The target was a DUF7124 domain-containing protein from unclassified Halobacteriales.

Target sequence: MSVVHDSETGEMALAFSLTAVKRLANPAAAFEDARTWSRHVGIVGDDVAAIEAFVDRHGLQQDFEQGDRDRWLALAELAEASSAPRKVHVGAGPERRPFAEQAGWEYLIVDDAAAKAGWELTPPDEPADSRDRRDTGMPADEEGPLERLRRLFGG

Starting minibinder: SEAELEAKMEAAKELRKLLFKALDELAEKGSGSPEDREALDRISKEIFAGSREVFKAYLKLKRQ

The predicted pose of the binder on its target:
Amino acid sequence: MSVVHDSETGEMALAFSLTAVKRLANPAAAFEDARTWSRHVGIVGDDVAAIEAFVDRHGLQQDFEQGDRDRWLALAELAEASSAPRKVHVGAGPERRPFAEQAGWEYLIVDDAAAKAGWELTPPDEPADSRDRRDTGMPADEEGPLERLRRLFGG
Amino acid sequence: SEAELEAKMEAAKELRKLLFKALDELAEKGSGSPEDREALDRISKEIFAGSREVFKAYLKLKRQ
């Protein structure tokens, strides 16, 4: 992963997930604020095209160029490329914390990050993390993902 | 060889995909057993350790 904007200001590389940044009422204002104390600010995620569309729609300055990397590899490469002493990944929920930590990043849920920074969140009547993806009409066939992993790793 | 290492990078990516599918299913159900959560935690550590090993080897190759 390349850092396309490198500033001497700030002690932090700050990487949001797309779902986390969508929780912010004003993403552009949050990015502008974050740059006053962060060396790098950007979005990484599993759908790079969606990230690019969001960045364009909101006029954000994206400091990361993810390319064909998945989210973990993007974070791992950025940790190698950045001289920032703190690397913080902001996600929408707690389930992604272990993977961020394994890539060398501290992890915050966006609610906590927004509270610390004074950023406003979207109204609470819209779910920020929908669970309607859990069964798209595909049955759980013979072997689910956990069963595959148990077989590959012996338990 | 470079071809073998690229294959390992792809395999590691596929394992990460499978891991996140398992994690998403567990979160969707909201009721994973303690045994399932413990297995996923252990398997997760093995997958990311393997990912880091392959990534570091890949970086060394590309620096030559």
């Amino acid at each position: 992963m390349s850092v396309v904007h490198d500033s001497e200001t700030g002690e932090m590389a700050l990487a949001f997930s797309l779902t986390a940044v969508k929780r912010l009422a004003n993403p552009a204002a949050a990015f502008e604020d974050a740059r006053t104390w962060s060396r790098h600010v950007g979005i990484v995620g599993d759908d790079v095209a969606a990230i690019e569309a969001f960045v364009d729609r909101h006029g954000l300055q994206q400091d990361f160029e993810q390319g064909d990397r998945d989210r973990w590899l993007a974070l791992a490469e950025l940790a190698e490329a950045s001289s920032a002493p703190r690397k913080v990944h902001v996600g929408a929920g707690p389930e992604r914390r272990p993977f961020a930590e394994q890539a060398g990043w501290e992890y915050l849920i966006v609610d906590d990050a927004a509270a610390k920074a004074g950023w406003e969140l979207t109204p609470p009547d819209e779910p920020a993390d929908s669970r309607d993806r859990r069964d798209t009409g595909m049955p759980a066939d013979e072997e689910g993902p956990l069963e595959r992993l148990r077989r590959l790793f012996g338990g | 060889s470079e071809a073998e290492l690229e294959a390992k990078m792809e395999a590691a990516k596929e394992l990460r995909k499978l891991l996140f599918k398992a994690l998403d299913e567990l979160a969707e159900k909201g009721s994973g057993s303690p045994e399932d959560r413990e297995a996923l935690d252990r398997i997760s550590k093995e997958i990311f350790a393997g990912s880091r090993e392959v990534f570091k080897a890949y970086l060394k190759l590309k620096r030559q």

All structures, and every gain, loss or lack of change described here, were computational estimates rather than measurements.

The first round made three mutations in the binder: A to F at position 27, L to K at 40 and I to R at 47. A27 had no consistent contact, while L40 rested against the target's L146 and I47 against its F153. Predicted affinity was far lower, and the variant could not be placed reliably on the target. Putting charges against two hydrophobic target residues was a likely cause, though the bulky F27 may have contributed. The starting design remained the parent.

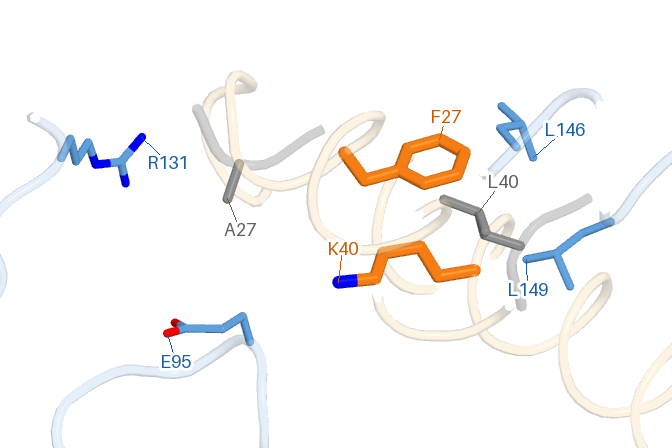
L to K at 40 and A to F at 27, overlaid on the parent's pose near target E95, R131, L146 and L149, with old side chains gray, new ones orange and target residues blue. Dashes in these pictures mark polar contacts in a single prediction; the description keeps to bonds found in a majority of the models.

Round 2 changed L to I at position 18 and R to S at 52. L18 lay against target P145, R148 and L149, and R52 leaned on W72 and hydrogen-bonded to Q102. Predicted binding was essentially unchanged, so the parent was kept. I18 held the same partners, as suited a similar aliphatic side chain. S52 only grazed the target, while binder D24 gained a salt bridge to target R96. The arginine's contacts seemed dispensable, or else their loss was offset.

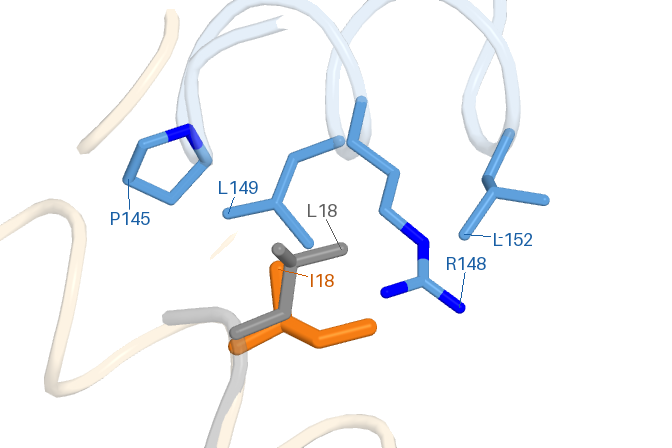
L to I at 18, with target P145, R148, L149 and L152.

Round 3 combined L to M at position 18, F to L at 20 and I to A at 43. On the target, L18 touched P145, R148 and L149, F20 touched R96 and F99, and I43 touched L149, R150 and F153. The variant had lower predicted affinity and was dropped. M18 kept its partners, but L20 lost R96 and A43 lost R150. The binder also shifted, its R16 and S51 leaving target W72 and its E35 losing a backbone hydrogen bond to R150. The smaller side chains at 20 and 43 may have left the interface underfilled.

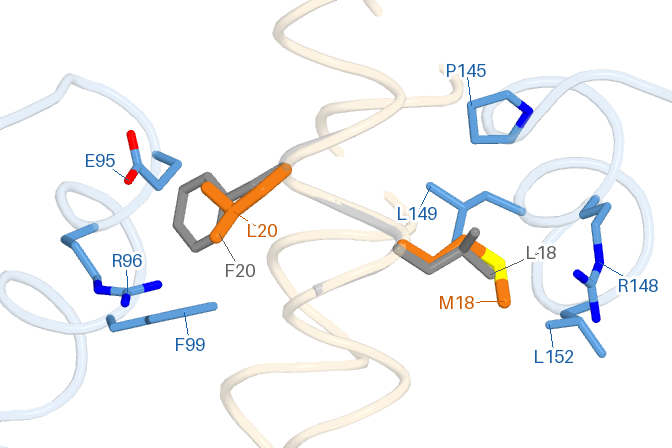
L to M at 18 and F to L at 20, with the parent overlaid on the new pose, near target E95, R96, F99, P145, R148, L149 and L152.

In round 4 the mutations were R to I at position 16 and L to E at 18. R16 formed a salt bridge with target D70 and lay against W72, and L18 covered the target's patch around P145 and L149. Predicted binding was greatly reduced, with no dependable model of the complex. Isoleucine could not replace the salt bridge, and glutamate brought charge to a largely nonpolar patch, so either could have been responsible.

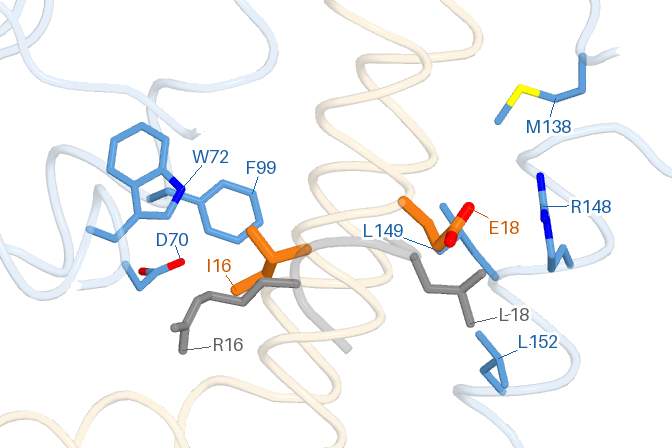
L to E at 18 and R to I at 16, with target D70, W72, F99, M138, R148, L149 and L152.

Round 5 tried E to D at position 25, which touched target P145, and R to K at 52, which engaged target W72 and Q102. The pair left predicted affinity about where it had been, and neither was adopted. D25 still reached P145, and K52 still met W72 and hydrogen-bonded to Q102, though no longer to its backbone. Both mutations preserved charge and most contacts, which probably explained the tolerance.

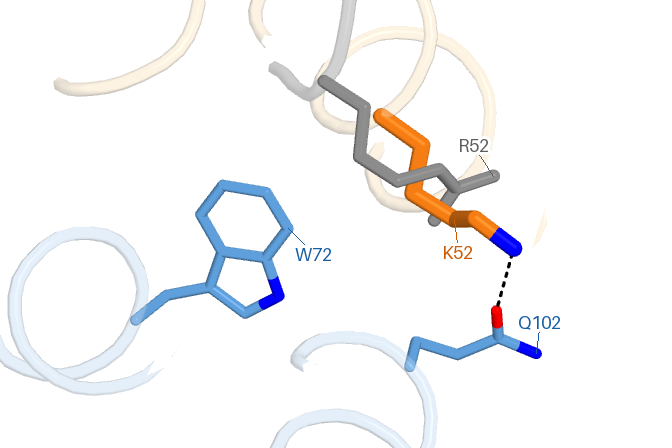
R to K at 52, with target W72 and Q102.

Round 6 paired L to K at position 18 with S to A at 51. L18 sat on target P145, R148 and L149, and S51 on target W72. Predicted affinity was much lower, and no reliable placement emerged. Lysine was the likelier culprit, since it would bring a positive charge to a nonpolar patch beside R148, but the loss of the serine hydroxyl was not tested separately.

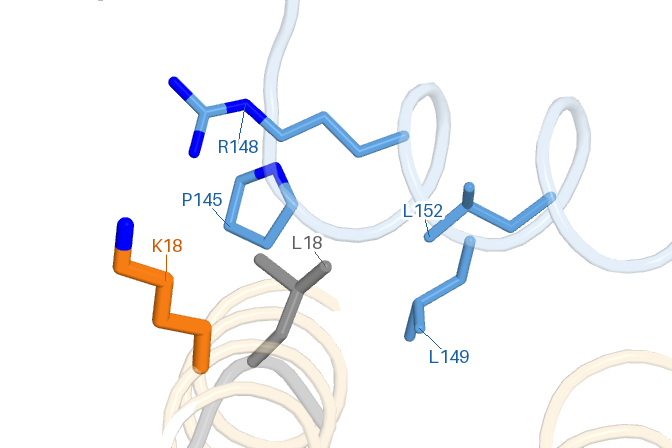
L to K at 18, overlaid on the parent's pose, with target P145, R148, L149 and L152.

Round 7 introduced L to E at position 18, F to L at 20 and E to K at 46. The old residues touched the target's P145 patch, its R96 and F99, and its F153, respectively. Together the mutations sharply reduced predicted binding and left the binder's position uncertain. As in round 4, the neighbouring target R148 did not appear to make an acid acceptable at 18, although the accompanying mutations again clouded the cause.

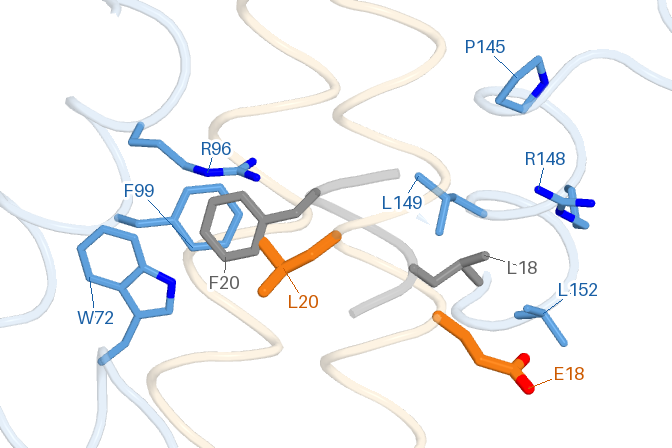
L to E at 18 and F to L at 20, with target W72, R96, F99, P145, R148, L149 and L152.

Next, round 8 changed R to Y at position 16 and E to Q at 35. R16 paired with target D70 and touched W72, while E35 hydrogen-bonded through its backbone to target R150. Predicted binding was reduced, and the complex could not be modelled with confidence. Glutamine could in principle have kept a backbone bond, so suspicion fell more on the loss of the salt bridge at 16.

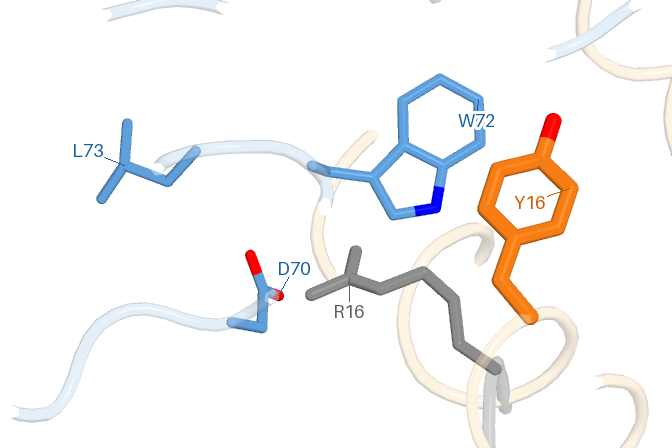
R to Y at 16, with target D70, W72 and L73.

Round 9 brought K to R at position 13, which rested on target D70, and A to L at 27, which had no regular partner. Predicted affinity was higher, and this variant became the parent. R13 hydrogen-bonded to the backbone of target D68, and both L27 and the binder's existing L23 now lay against target E95. The gain may have come from extending the first helix's contact surface, from the new hydrogen bond, or from both.

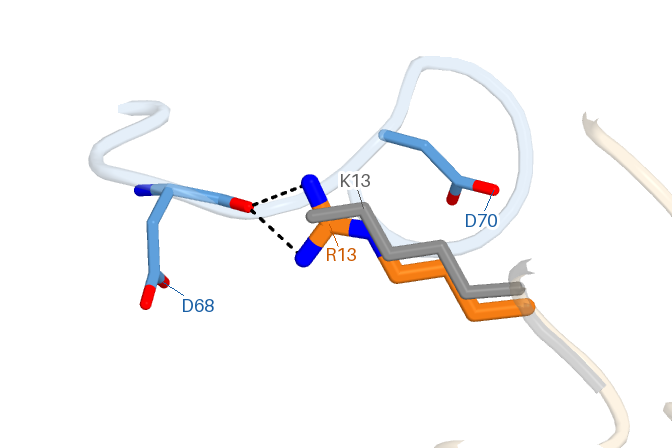
K to R at 13, with target D68 and D70.

Round 10 made F to L at position 20 and E to S at 28. F20 sat against target R96 and F99, whereas E28 only brushed target R131 and D132. Relative to the new parent, predicted affinity was lower, and the pair was discarded. L20 kept its partners and S28 had no lasting contact. Binder K56 gained a salt bridge to target E80, but binder R16, S51 and R52 all came off W72. That loss echoed round 3 and suggested that leucine at 20 seated the binder less well near W72.

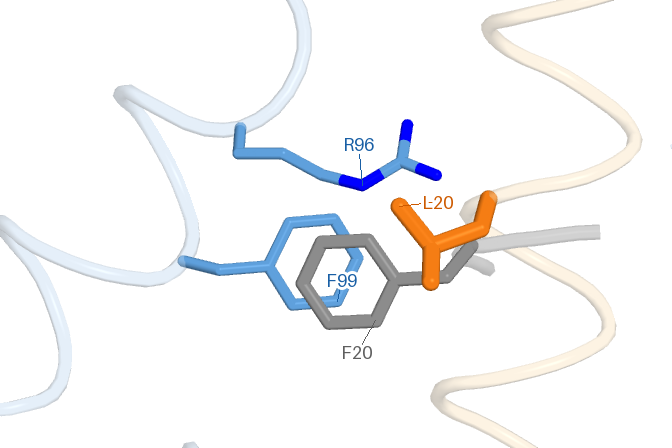
F to L at 20, with target R96 and F99.

Round 11 had three mutations: E to Y at position 35, E to K at 46 and F to L at 48. E35 made its backbone bond to target R150, E46 touched target F153, and F48 lay against target W72, F99 and Q102. Predicted binding improved, and all three were carried forward. Y35 and K46 kept the old contacts. L48 left W72, added P98 and formed a backbone hydrogen bond to Q102. Binder F20 now reached W72, and R16 and I47 reached F99, while S51 and R52 lost W72 and R52 gave up a hydrogen bond to Q102. The smaller residue at 48 may have allowed a snugger fit around F99, but its effect was not isolated.

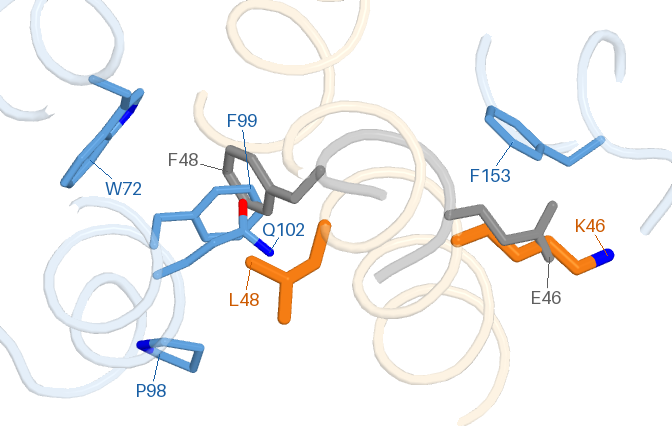
F to L at 48 and E to K at 46, with target W72, P98, F99, Q102 and F153.

Round 12 changed E to S at position 28, L to I at 48 and K to G at 62. E28 had no stable contact, L48 sat on target P98, F99 and Q102, and K62 formed a salt bridge with target E77 while lying near the like-charged R69. The result was far lower predicted affinity, without a trustworthy pose. Isoleucine branches close to the backbone and may have fitted poorly, while glycine would remove the salt bridge and could fray the helix end.

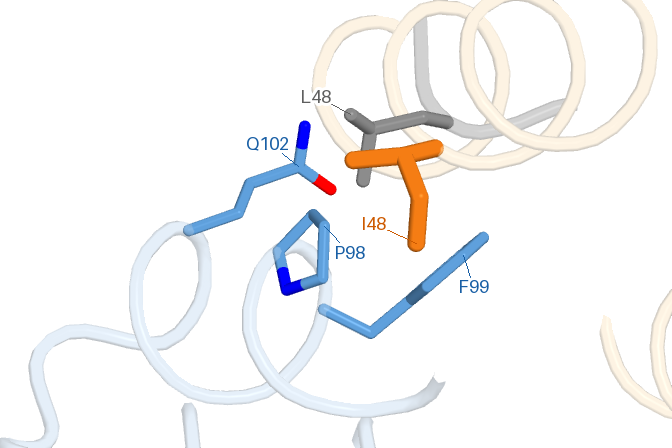
L to I at 48, overlaid on the parent's pose, with target P98, F99 and Q102.

In round 13, L to Q at position 18 came with R to Y at 52. L18 occupied the target's P145 patch, and R52 touched target Q102 and bonded to it through the backbone. Predicted binding was heavily reduced, and no bound position was convincing. Since 52 had already tolerated serine and lysine, a polar amide at 18 seemed the more probable cause, though tyrosine's bulk could not be excluded.

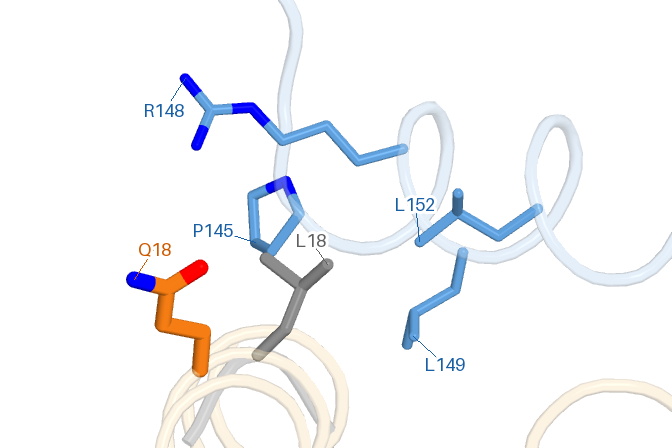
L to Q at 18, overlaid on the parent's pose, with target P145, R148, L149 and L152.

Round 14 tested L to D at position 18 and K to L at 21, both of which touched target P145, with L18 also on R148 and L149. Predicted affinity was again much lower, and the pose was unresolved. Short, charged aspartate would cover this patch poorly, and the added leucine nearby apparently could not compensate.

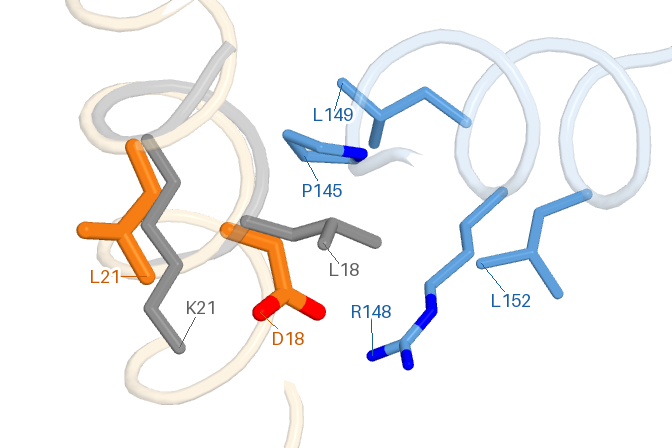
L to D at 18 and K to L at 21, overlaid on the parent's pose, with target P145, R148, L149 and L152.

Round 15 joined L to F at position 18, on the same target patch, with S to P at 51, which only skimmed target F99 and Q102. A large reduction in predicted binding followed, and the binder had no well-defined position. Proline in mid-helix could have been enough to distort the binder, so the round said little about phenylalanine at 18.

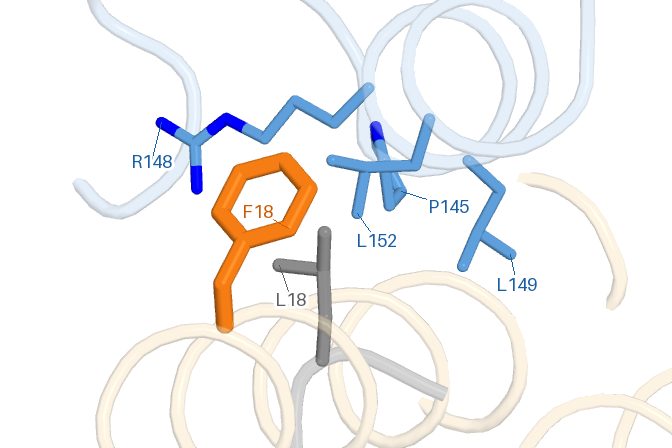
L to F at 18, with target P145, R148, L149 and L152.

Round 16 made L to I at position 15, L to F at 18 and L to V at 48. These leucines met target F153, the P145 patch, and P98, F99 and Q102, respectively. Predicted affinity was far lower, with no credible complex. All three replacements were hydrophobic, which pointed to shape: phenylalanine may have been too bulky, and isoleucine and valine are less favorable in helices than leucine. The parent from round 11 stayed in place.

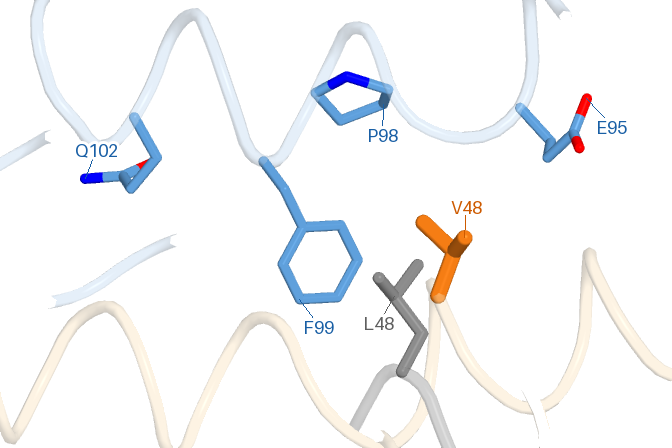
L to V at 48, with target E95, P98, F99 and Q102.

Round 17 reverted R to K at position 13 and changed F to M at 20. In the parent, R13 lay on target D70, and F20 on target W72, R96 and F99. Predicted binding was greatly improved, making this the new parent. K13 hardly reached D70, while M20 kept all of phenylalanine's partners. Binder L23 gained target F99, S51 hydrogen-bonded to Q102 and F55 gained A76. In exchange, binder L19 left L149, I47 left F99 and L48 lost its backbone bond. Long, flexible methionine may have fitted between the target's aromatic rings better than phenylalanine or leucine, though the reversion could have shared in the gain.

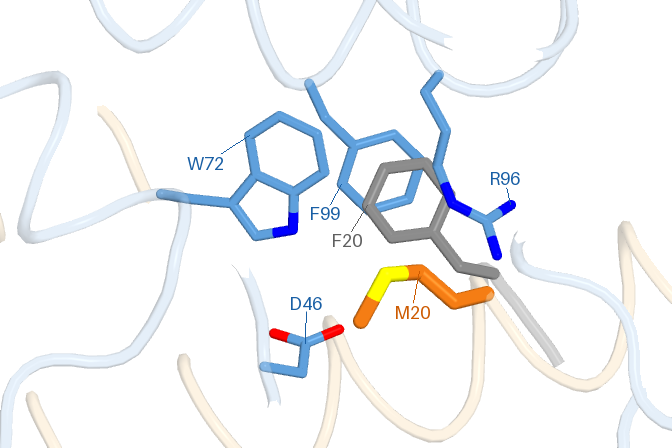
F to M at 20, with target D46, W72, R96 and F99.

Round 18 changed M to L at position 20 and L to D at 59. M20 touched target W72, R96 and F99, and L59 touched target A76, E77 and E80. This time predicted binding was severely reduced, and the placement became unreliable. Aspartate would face the target's glutamates and probably be repelled, and leucine at 20 had also accompanied losses in rounds 3, 7 and 10.

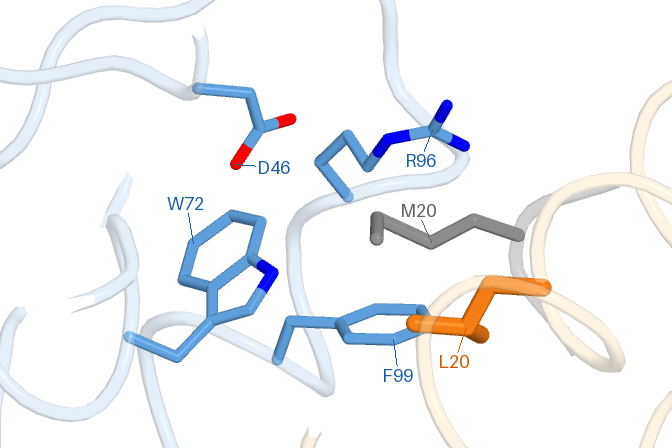
M to L at 20, overlaid on the parent's pose, with target D46, W72, R96 and F99.

Round 19 tried L to Q at position 23, which rested on target F99, and Y to E at 35, which touched target R150 and bonded to it through the backbone. Predicted binding was roughly unchanged, and the parent was retained. Q23 still touched F99, reached E95, and hydrogen-bonded to R96 and the E95 backbone, perhaps making up for its lower hydrophobicity. E35 kept just the backbone bond, suggesting that the tyrosine ring mattered little.

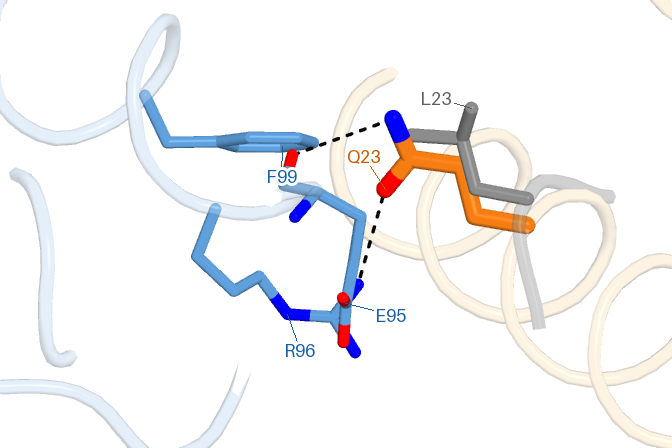
L to Q at 23, with target E95, R96 and F99.

The best design overall came from round 17, with a confidently modelled interface and much higher predicted affinity than the start. It carried F to M at position 20, A to L at 27, E to Y at 35, E to K at 46 and F to L at 48.

Best design: SEAELEAKMEAAKELRKLLMKALDELLEKGSGSPYDREALDRISKKILAGSREVFKAYLKLKRQ

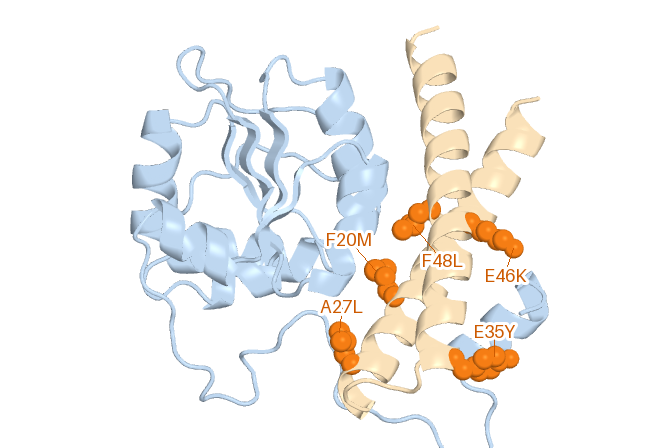
The whole complex, with the target pale blue, the binder pale orange and side chains that differ from the start as orange spheres.

For this target, the predictions favored a helical binder covering two largely hydrophobic areas, although every mutation was judged in combination with others. Around target W72, R96, P98 and F99, they favored methionine at binder position 20 and leucine at 48, with leucine at 27 reaching E95. Along target P145, L146, L149 and F153, they favored leucine or isoleucine at 18 and keeping the binder's aliphatic L15, L40, I43 and I47. Binder F55, Y58 and L59 extended the modelled interface along the target helix from W72 to E80.

At the edges, the best model paired binder R16 with target D70, D24 with R96, D36 with R150, K62 with E77 and R63 with E80, and binder S51 hydrogen-bonded to Q102. Binder positions 23, 25, 35 and 52 accepted some substitutions with little predicted effect. The predictions argued against charged, polar or aromatic residues at 18, leucine at 20, isoleucine or valine at 48, and removing the arginine at 16. On thinner evidence, they also disfavored charges at 40 and 47, alanine at 43, an acid at 59, and proline or glycine in the second helix.